# Shaping a minibinder around a tyrosine on a SUKH superfamily protein

A tyrosine sits on a loop of the target, a SUKH superfamily protein from Actinomycetes, offering an aromatic ring and a hydroxyl group. Nearby lie a tryptophan, several aspartates and a glycine-rich loop. An 82-residue minibinder faces this site with two helices.

Target sequence: MWRDLIEGICDDADFGTPAAQREIDAAARAVGSPLPDDLSSLLMECGEVTAWYGTPYVWSANRIADENVKMYTDQAMADLYLPFEGLLFFGDNGGGDRFAFVMRGGRNHIFVWEHESDSRRWVAGGLEDYLWRSLTDGGDSWYQET

Starting binder: MSEEEEFAKRAREELIGFLKAFKRLLSEGKSEDEAAEQVKKTARKRWRKSLKRKGLEHLFDFLEEFVDEFIEELREKYKELQ

Structure prediction before any mutation:
Amino acid sequence: MWRDLIEGICDDADFGTPAAQREIDAAARAVGSPLPDDLSSLLMECGEVTAWYGTPYVWSANRIADENVKMYTDQAMADLYLPFEGLLFFGDNGGGDRFAFVMRGGRNHIFVWEHESDSRRWVAGGLEDYLWRSLTDGGDSWYQET
Amino acid sequence: MSEEEEFAKRAREELIGFLKAFKRLLSEGKSEDEAAEQVKKTARKRWRKSLKRKGLEHLFDFLEEFVDEFIEELREKYKELQ
Repeated sequence: MWRDLIEGICDDADFGTPAAQREIDAAARAVGSPLPDDLSSLLMECGEVTAWYGTPYVWSANRIADENVKMYTDQAMADLYLPFEGLLFFGDNGGGDRFAFVMRGGRNHIFVWEHESDSRRWVAGGLEDYLWRSLTDGGDSWYQET
Repeated sequence: MSEEEEFAKRAREELIGFLKAFKRLLSEGKSEDEAAEQVKKTARKRWRKSLKRKGLEHLFDFLEEFVDEFIEELREKYKELQ
């Protein structure tokens, strides 16, 4: 189960209110595609995931809906960055960098969007891999190039 | 090294992480006092949970005093980086 996995990685993790099915459906509509199955099941079990310094490793379903609409439609974003089509954002590093599923090929690969450079780069092979890498690190080193 | 000193040393290693949280709250429109209070709550919760897991609940009173010192150190560090 997602809660047991997360607590096994990071025992100070905090969860939110489990997502209702209607909140999952609303997020899928906002993104324009179904959410990955793993993400939906995590949200319905855990609601959201914060840890370490209040870092929002996985947003609530409602926040996922809101933030993706902003990423896709906000003119300020369009003025600064390349389009975000095909990315489903679901969490962040607490400092402006955001993590997204790449919505194609059925593999649920996860990329980081680094806001200072507008780079889009693979960082994990799925939600469980992302949770292991990010929650064991607690900072930015796990995804930053060295 | 005493238990208090060991805890304080470990906690101070997290200053940069909490400073990042502080700056994020400021960028979201919180005042410095509001951001500091929120970071204080997060640090207290994180460190109480850690102490409880280690069977070190007798350090909770020390933690309450330490967290005030930590937040002052965090605000000083923020000022230095401006």

Every structure and outcome here is computed, and none comes from a binding measurement. Each round alters the binder and compares the result with the running best, initially the starting design. Changes carry forward only where stated.

## Round 1: arginine in place of Lys20

Lys20, on the binder's first helix, hydrogen-bonds to the target's Asn93 backbone, touches Gly94 and forms a salt bridge with Asp140. What does a different positive side chain do?

The predicted effect is positive, and Arg20 joins the running best. It keeps those contacts and adds Gly95, probably because its broad guanidinium group covers more of the glycine loop. The binder's Arg24 also gains a hydrogen bond to the target's Gly54 backbone.

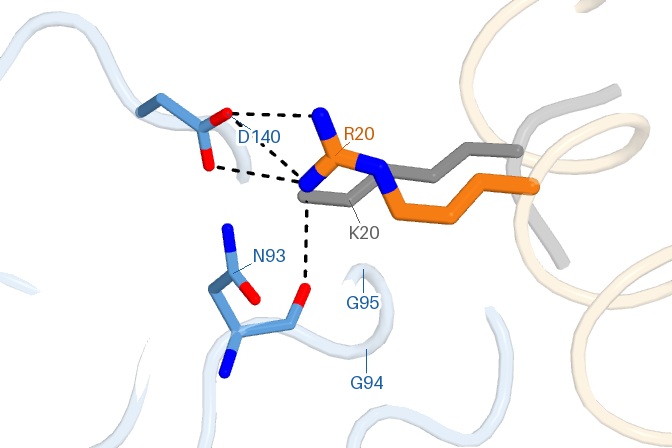
Arginine (orange) in place of Lys20 (gray), with the target's Asn93, Gly94, Gly95 and Asp140 in blue. Each close-up shows one of several predicted models, with close polar atoms joined by dashes; the text goes by what most predictions agree on, which may be fewer bonds.

## Round 2: lysine in place of Ala21

The binder's Ala21 rests against the target's Tyr53. How does a long, charged residue fare here?

The predicted effect is strongly negative. Lysine only grazes the target's Tyr53 and Gly54, and the binder's Glu14 and Arg24 lose their hydrogen bonds to them. The spot seems to suit a small, nonpolar group.

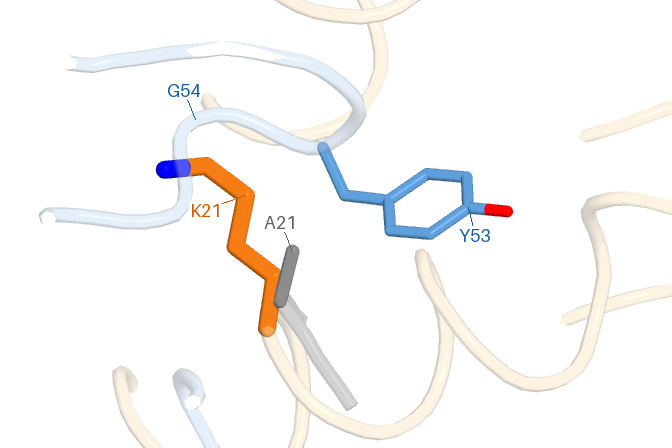
Lysine in place of Ala21, with the target's Tyr53 and Gly54.

## Round 3: tryptophan in place of Phe18, tyrosine in place of Arg24

The binder's Phe18 touches the target's Tyr53, while Arg24 bonds to the target's Gly54 backbone and touches Gly94. What do two new aromatics bring?

Together they have a neutral predicted effect. Trp18 still meets the target's Tyr53, and Tyr24 lies along Gly94 to Gly96. The binder's Arg20 loses its glycine contacts and Glu14 its hydrogen bond, so gains and losses may cancel.

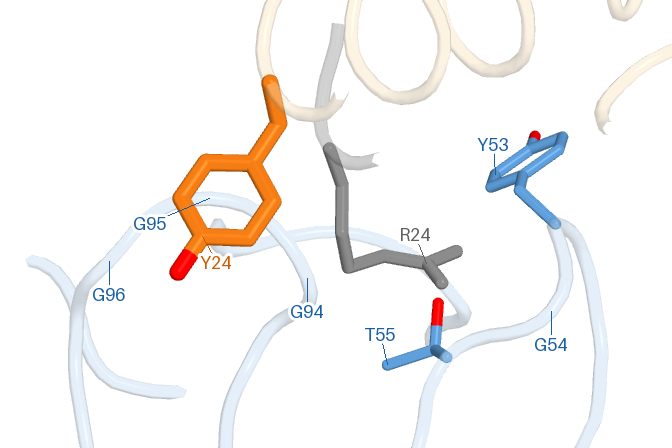
Tyrosine in place of Arg24, with the target's Tyr53 to Thr55 and Gly94 to Gly96.

## Round 4: leucine in place of Thr42

From the binder's second helix, Thr42 touches the target's Tyr53. What happens with a larger, greasier side chain?

The predicted effect is negative. Leucine meets the target's Gly54 instead, and the binder's Arg20 and Lys49 each lose a contact. Its bulk may disturb the fit.

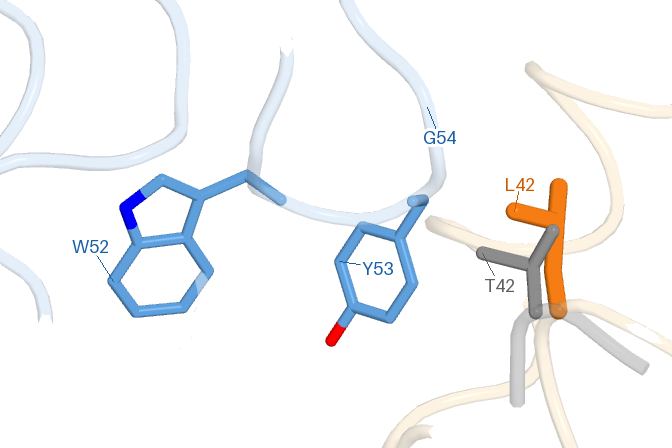
Leucine in place of Thr42, with the target's Trp52, Tyr53 and Gly54.

## Round 5: glutamate in place of Lys9, tryptophan in place of Phe18

The binder's Lys9 has no lasting target contact, and Phe18 touches the target's Tyr53. How do a reversed charge and a larger ring combine?

The predicted effect is neutral. Glu9 finds no partner and Trp18 keeps the tyrosine contact, while the binder's Glu14 loses its hydrogen bond. The two changes cannot be judged separately.

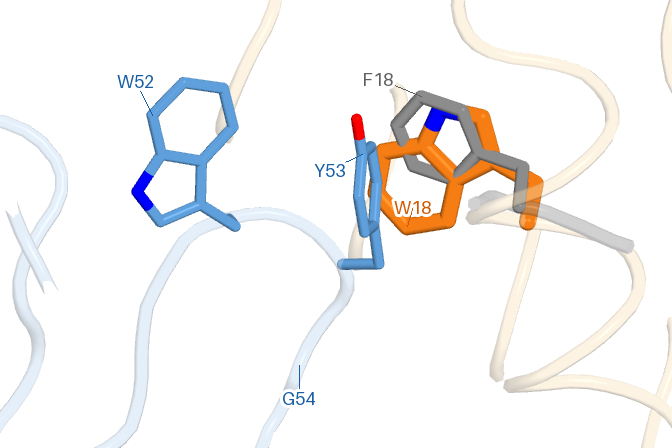
Tryptophan in place of Phe18, with the target's Trp52, Tyr53 and Gly54.

## Round 6: tyrosine in place of Arg46

On the binder's second helix, Arg46 forms a salt bridge with the target's Asp12 and leans on Trp52. Can a ring do this job?

The predicted effect is strongly negative. The binder can no longer be placed reliably, so its contacts are unknown. Arginine plausibly suits this spot by offering both a charge for aspartate and a flat surface for tryptophan.

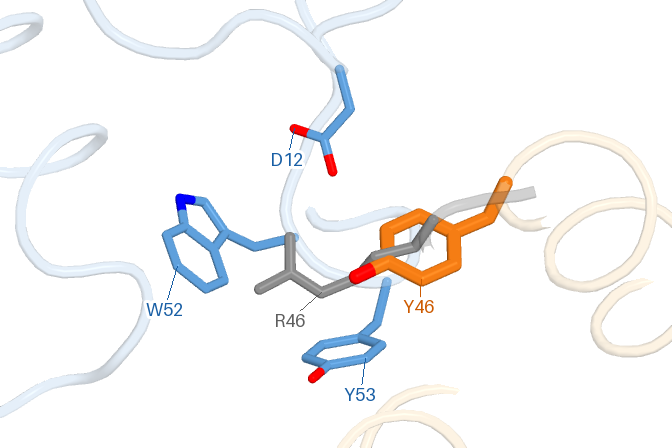
Tyrosine in place of Arg46, with the target's Asp12, Trp52 and Tyr53.

## Round 7: methionine in place of Arg20

The binder's Arg20 engages the target's Asn93, Gly94, Gly95 and Asp140. What does a long but uncharged chain do?

It has a strongly negative predicted effect. Methionine merely brushes the glycines and Asp140. New salt bridges appear elsewhere, but apparently cannot make up for the salt bridge and hydrogen bond lost here.

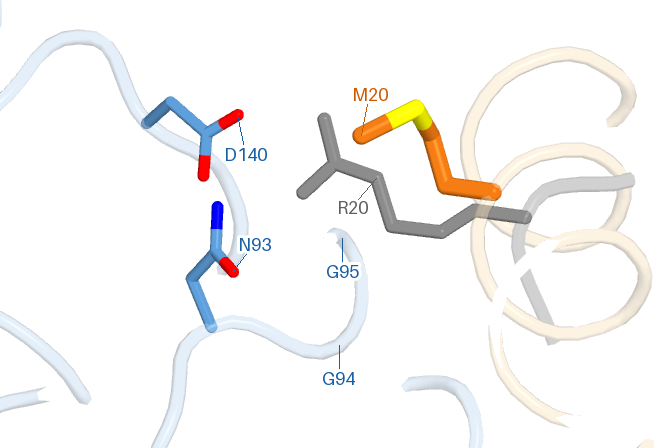
Methionine in place of Arg20, with the target's Asn93, Gly94, Gly95 and Asp140.

## Round 8: phenylalanine in place of Thr42

The binder's Thr42 lies against the target's Tyr53. How does an aromatic neighbor compare?

The predicted effect is negative. Phenylalanine touches both that tyrosine and Gly54, so the contacts do not explain the result. Taken with leucine, it suggests that bulky hydrophobic residues suit this position poorly.

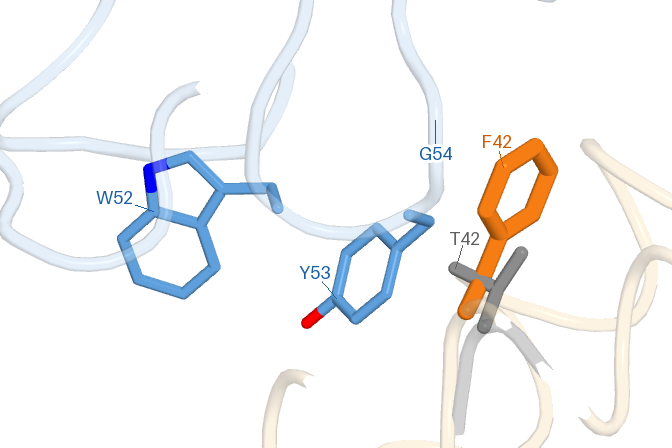
Phenylalanine in place of Thr42, with the target's Trp52, Tyr53 and Gly54.

## Round 9: proline in place of Gly17, lysine in place of Arg53

The binder's Gly17 hardly reaches the target's Tyr53, and the binder's Arg53 forms a salt bridge with the target's Asp11. What follows from changing both?

The predicted effect is positive, and both enter the running best. Pro17 sits against the tyrosine, and Lys53 keeps the bridge. The binder's Glu28 gains a salt bridge with the target's Arg63, and Arg24 reaches the target's Pro56. Proline often strains a helix, but here its ring may fill a gap; neither change can be credited alone.

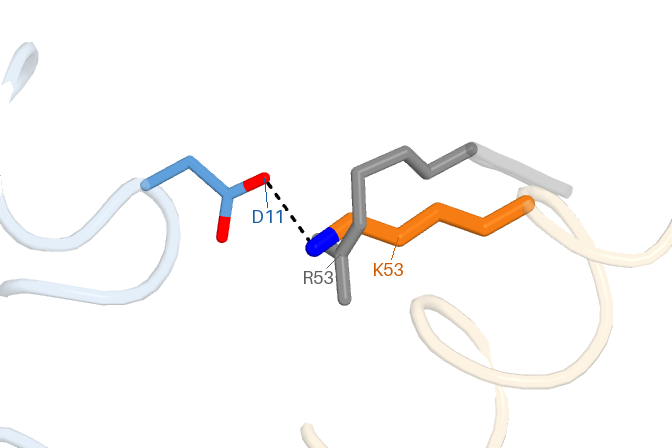
Lysine in place of the binder's Arg53, with the target's Asp11.

## Round 10: leucine in place of Glu28

Glu28, on the binder's first helix, now pairs with Arg63 on a target helix. How does a nonpolar residue compare?

The predicted effect is large and negative. Leucine touches Arg63 but cannot form a salt bridge, suggesting that the charge matters more than contact alone.

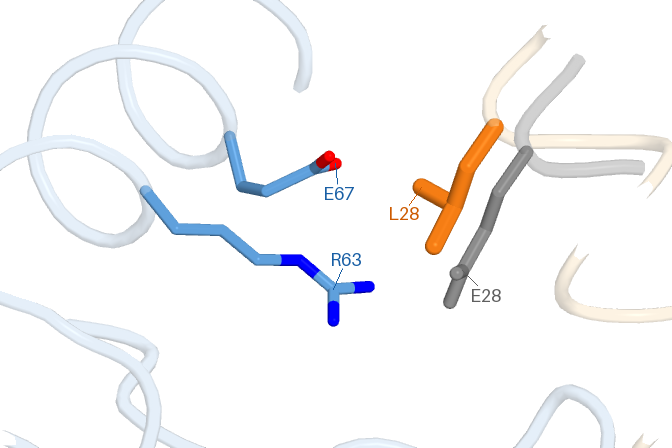
Leucine in place of Glu28, with the target's Arg63 and Glu67.

## Round 11: asparagine in place of Phe18, glycine in place of Glu28

The binder's Phe18 touches the target's Tyr53, and Glu28 pairs with the target's Arg63. What if both shrink?

The pair has a strongly negative predicted effect. Asn18 still touches the tyrosine, but Gly28 has no partner, the binder shifts, and its Arg24 and Lys45 lose contacts. The missing salt bridge probably contributes, though either change could be responsible.

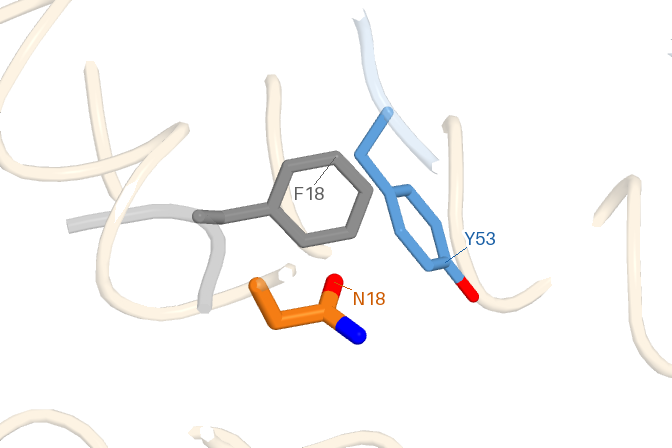
Asparagine in place of Phe18, with the target's Tyr53.

## Round 12: tryptophan in place of Phe18

The binder's Phe18 lies against the target's Tyr53, now alongside Pro17. What does tryptophan do as the only change?

Its predicted effect is positive, and Trp18 joins the running best. It keeps the tyrosine contact while the binder's Thr42 and Arg46 lose theirs. The broader ring may cover the tyrosine better. Its neutral showing in rounds 3 and 5 could reflect the accompanying changes or the earlier background.

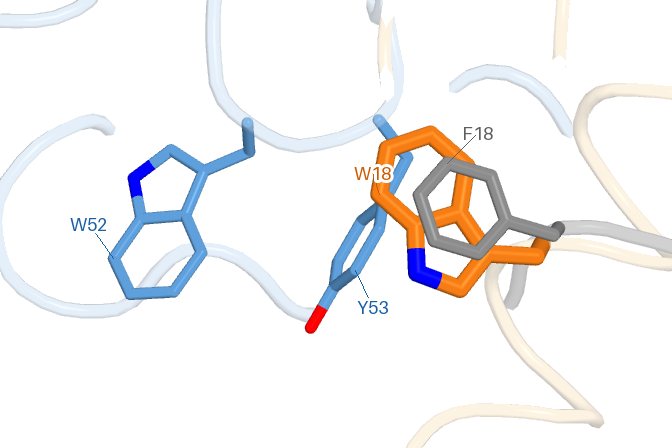
Tryptophan in place of Phe18, with the target's Trp52 and Tyr53.

## Round 13: lysine in place of Glu14, glutamate in place of Ala21

The binder's Glu14 and Ala21 both touch the target's Tyr53, and Glu14 also hydrogen-bonds to it. How does this new arrangement of charges fare?

The predicted effect is strongly negative, and no dependable binding position emerges. Lysine cannot accept a hydrogen bond, and glutamate may crowd the tyrosine, but their shares are unknown.

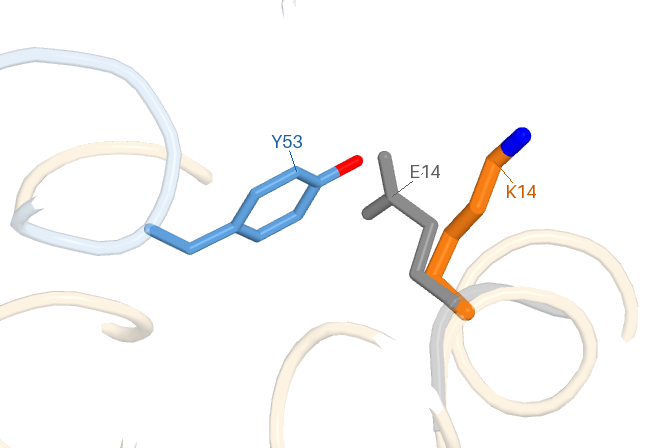
Lysine in place of Glu14, overlaid on the earlier design's pose, with the target's Tyr53.

## Round 14: alanine in place of Arg20

The binder's Arg20 spans the target's glycine loop and Asp140. What happens when it is cut to a methyl group?

A strongly negative effect is predicted. Alanine only skims the target's Gly94. The binder's Glu14 also loses its hydrogen bond and Ala21 its tyrosine contact, suggesting that arginine steadies the whole helix against the target.

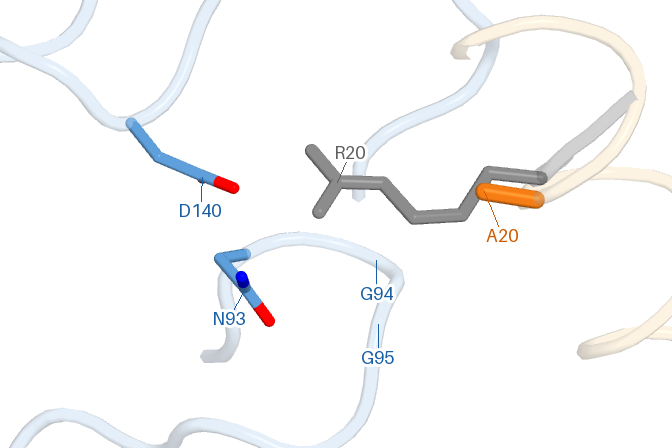
Alanine in place of Arg20, with the target's Asn93, Gly94, Gly95 and Asp140.

## Round 15: alanine in place of Glu3

Glu3, near the start of the binder, makes no lasting target contact. Does its charge matter?

The predicted effect is neutral. Alanine makes no contact either, as fits a position outside the interface.

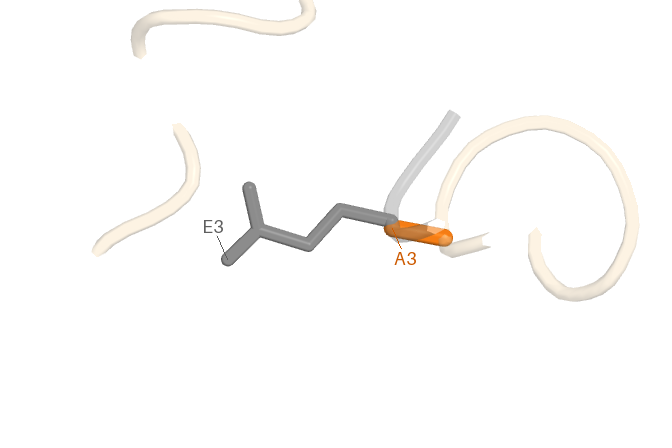
Alanine in place of Glu3, with no target residue close enough to draw.

## Round 16: alanine in place of Glu14

The binder's Glu14 touches the target's Tyr53 and hydrogen-bonds to it. What does alanine do here?

This time the predicted effect is negative. Alanine scarcely reaches the tyrosine, so the lost bond and lost surface probably both count.

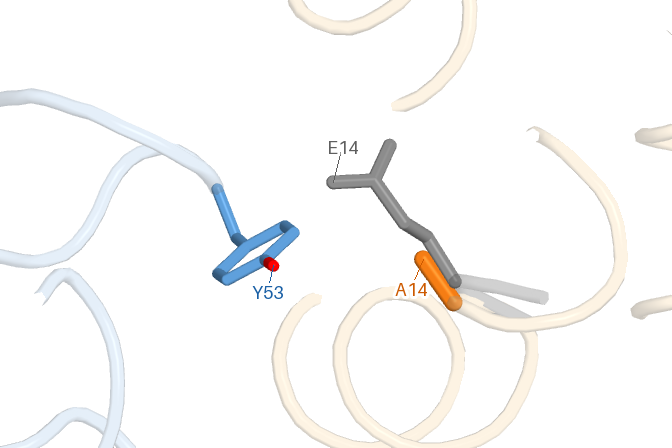
Alanine in place of Glu14, with the target's Tyr53.

## Round 17: tyrosine in place of Arg20, glutamine in place of Glu28

The binder's Arg20 and Glu28 form salt bridges with the target's Asp140 and Arg63, respectively. Can uncharged polar residues stand in?

Their joint predicted effect is strongly negative. Tyr20 just grazes the target's Gly94, and Gln28 has no steady partner. Losing both bridges is the likely cause.

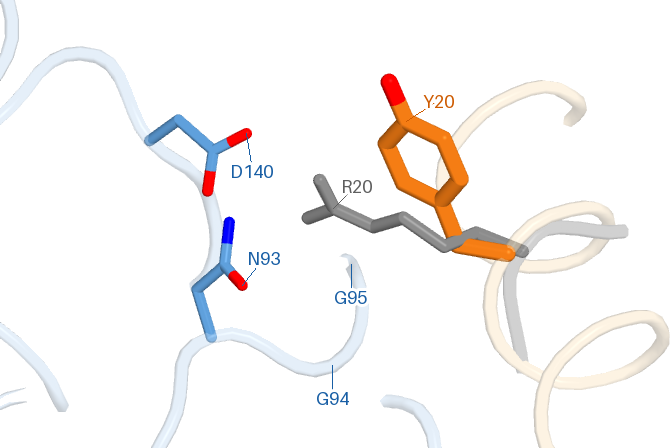
Tyrosine in place of Arg20, with the target's Asn93, Gly94, Gly95 and Asp140.

## Round 18: valine in place of Glu14, aspartate in place of Glu28

The binder's Glu14 bonds to the target's Tyr53, and Glu28 pairs with the target's Arg63. How do shorter side chains fare?

The predicted effect is large and negative. Valine touches the tyrosine without a hydrogen bond. Aspartate keeps the charge but seems too short to reach Arg63, which now lies close to the binder's like-charged Arg24. Either change may contribute.

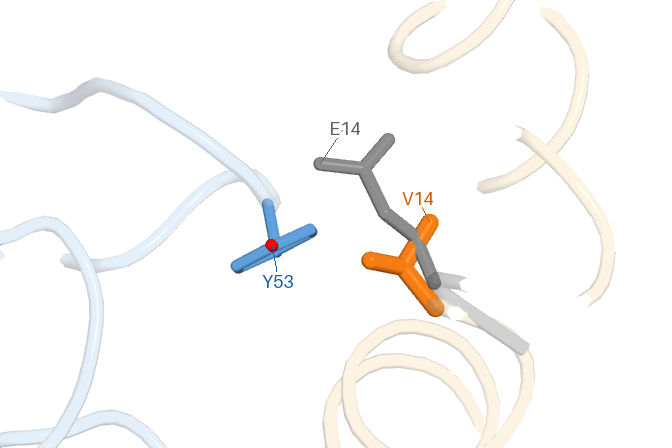
Valine in place of Glu14, with the target's Tyr53.

## Round 19: glutamine in place of Arg20

The binder's Arg20 touches the target's Gly94 and Gly95 and bonds to Asn93 and Asp140. What does an amide offer?

The predicted effect is negative, though less so than with methionine or alanine. Glutamine keeps both glycine contacts but neither bond, suggesting that covering the loop supplies only part of arginine's value.

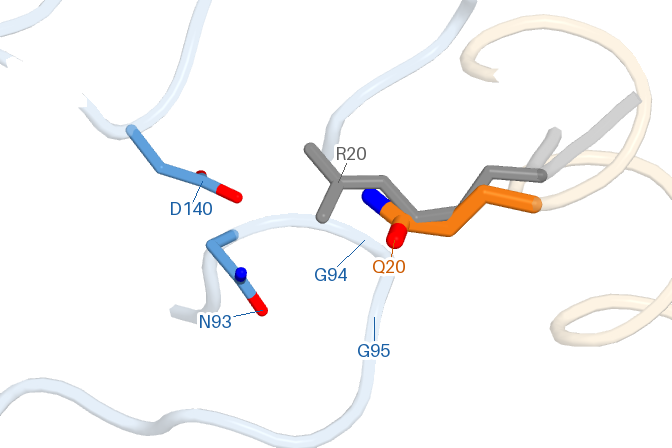
Glutamine in place of Arg20, with the target's Asn93, Gly94, Gly95 and Asp140.

## What this target wants from a binder

The best design comes from round 12 and carries Pro17, Trp18, Arg20 and Lys53. It is predicted to be far better than the start, with a confidently modelled interface.

Final binder: MSEEEEFAKRAREELIPWLRAFKRLLSEGKSEDEAAEQVKKTARKRWRKSLKKKGLEHLFDFLEEFVDEFIEELREKYKELQ

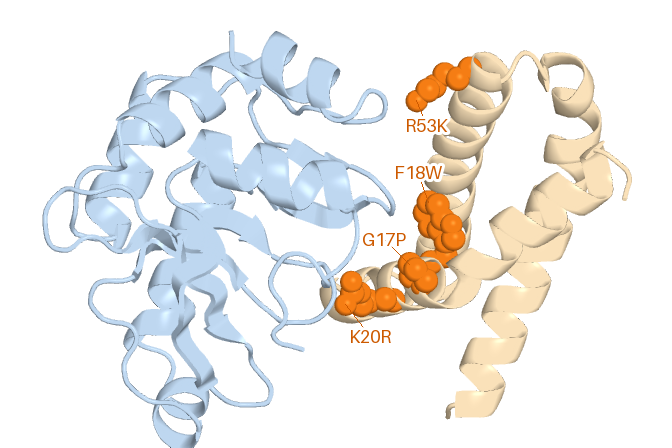
The final complex, with the target pale blue, the binder pale orange and the side chains that differ from the start as orange spheres.

Around the target's Tyr53, the predictions favor a hydrogen-bonding glutamate at binder position 14, a broad aromatic at 18 and a small residue at 21. Proline at 17 adds contact, though it is tested only together with Lys53.

They also favor long, complementary charges: arginine at 20 for the target's glycine loop and Asp140, glutamate at 28 for Arg63, and arginine at 46 for Asp12 and Trp52. The binder's Lys45, Lys49 and Lys53 meet the target's acidic loop of Asp11, Asp12 and Asp14, and its Arg24 bonds to the target's Gly54 backbone, but none of these four is tested alone.

The predictions argue against removing the charge at binder positions 14, 20, 28 or 46, placing a long, charged residue at 21, or adding hydrophobic bulk at 42.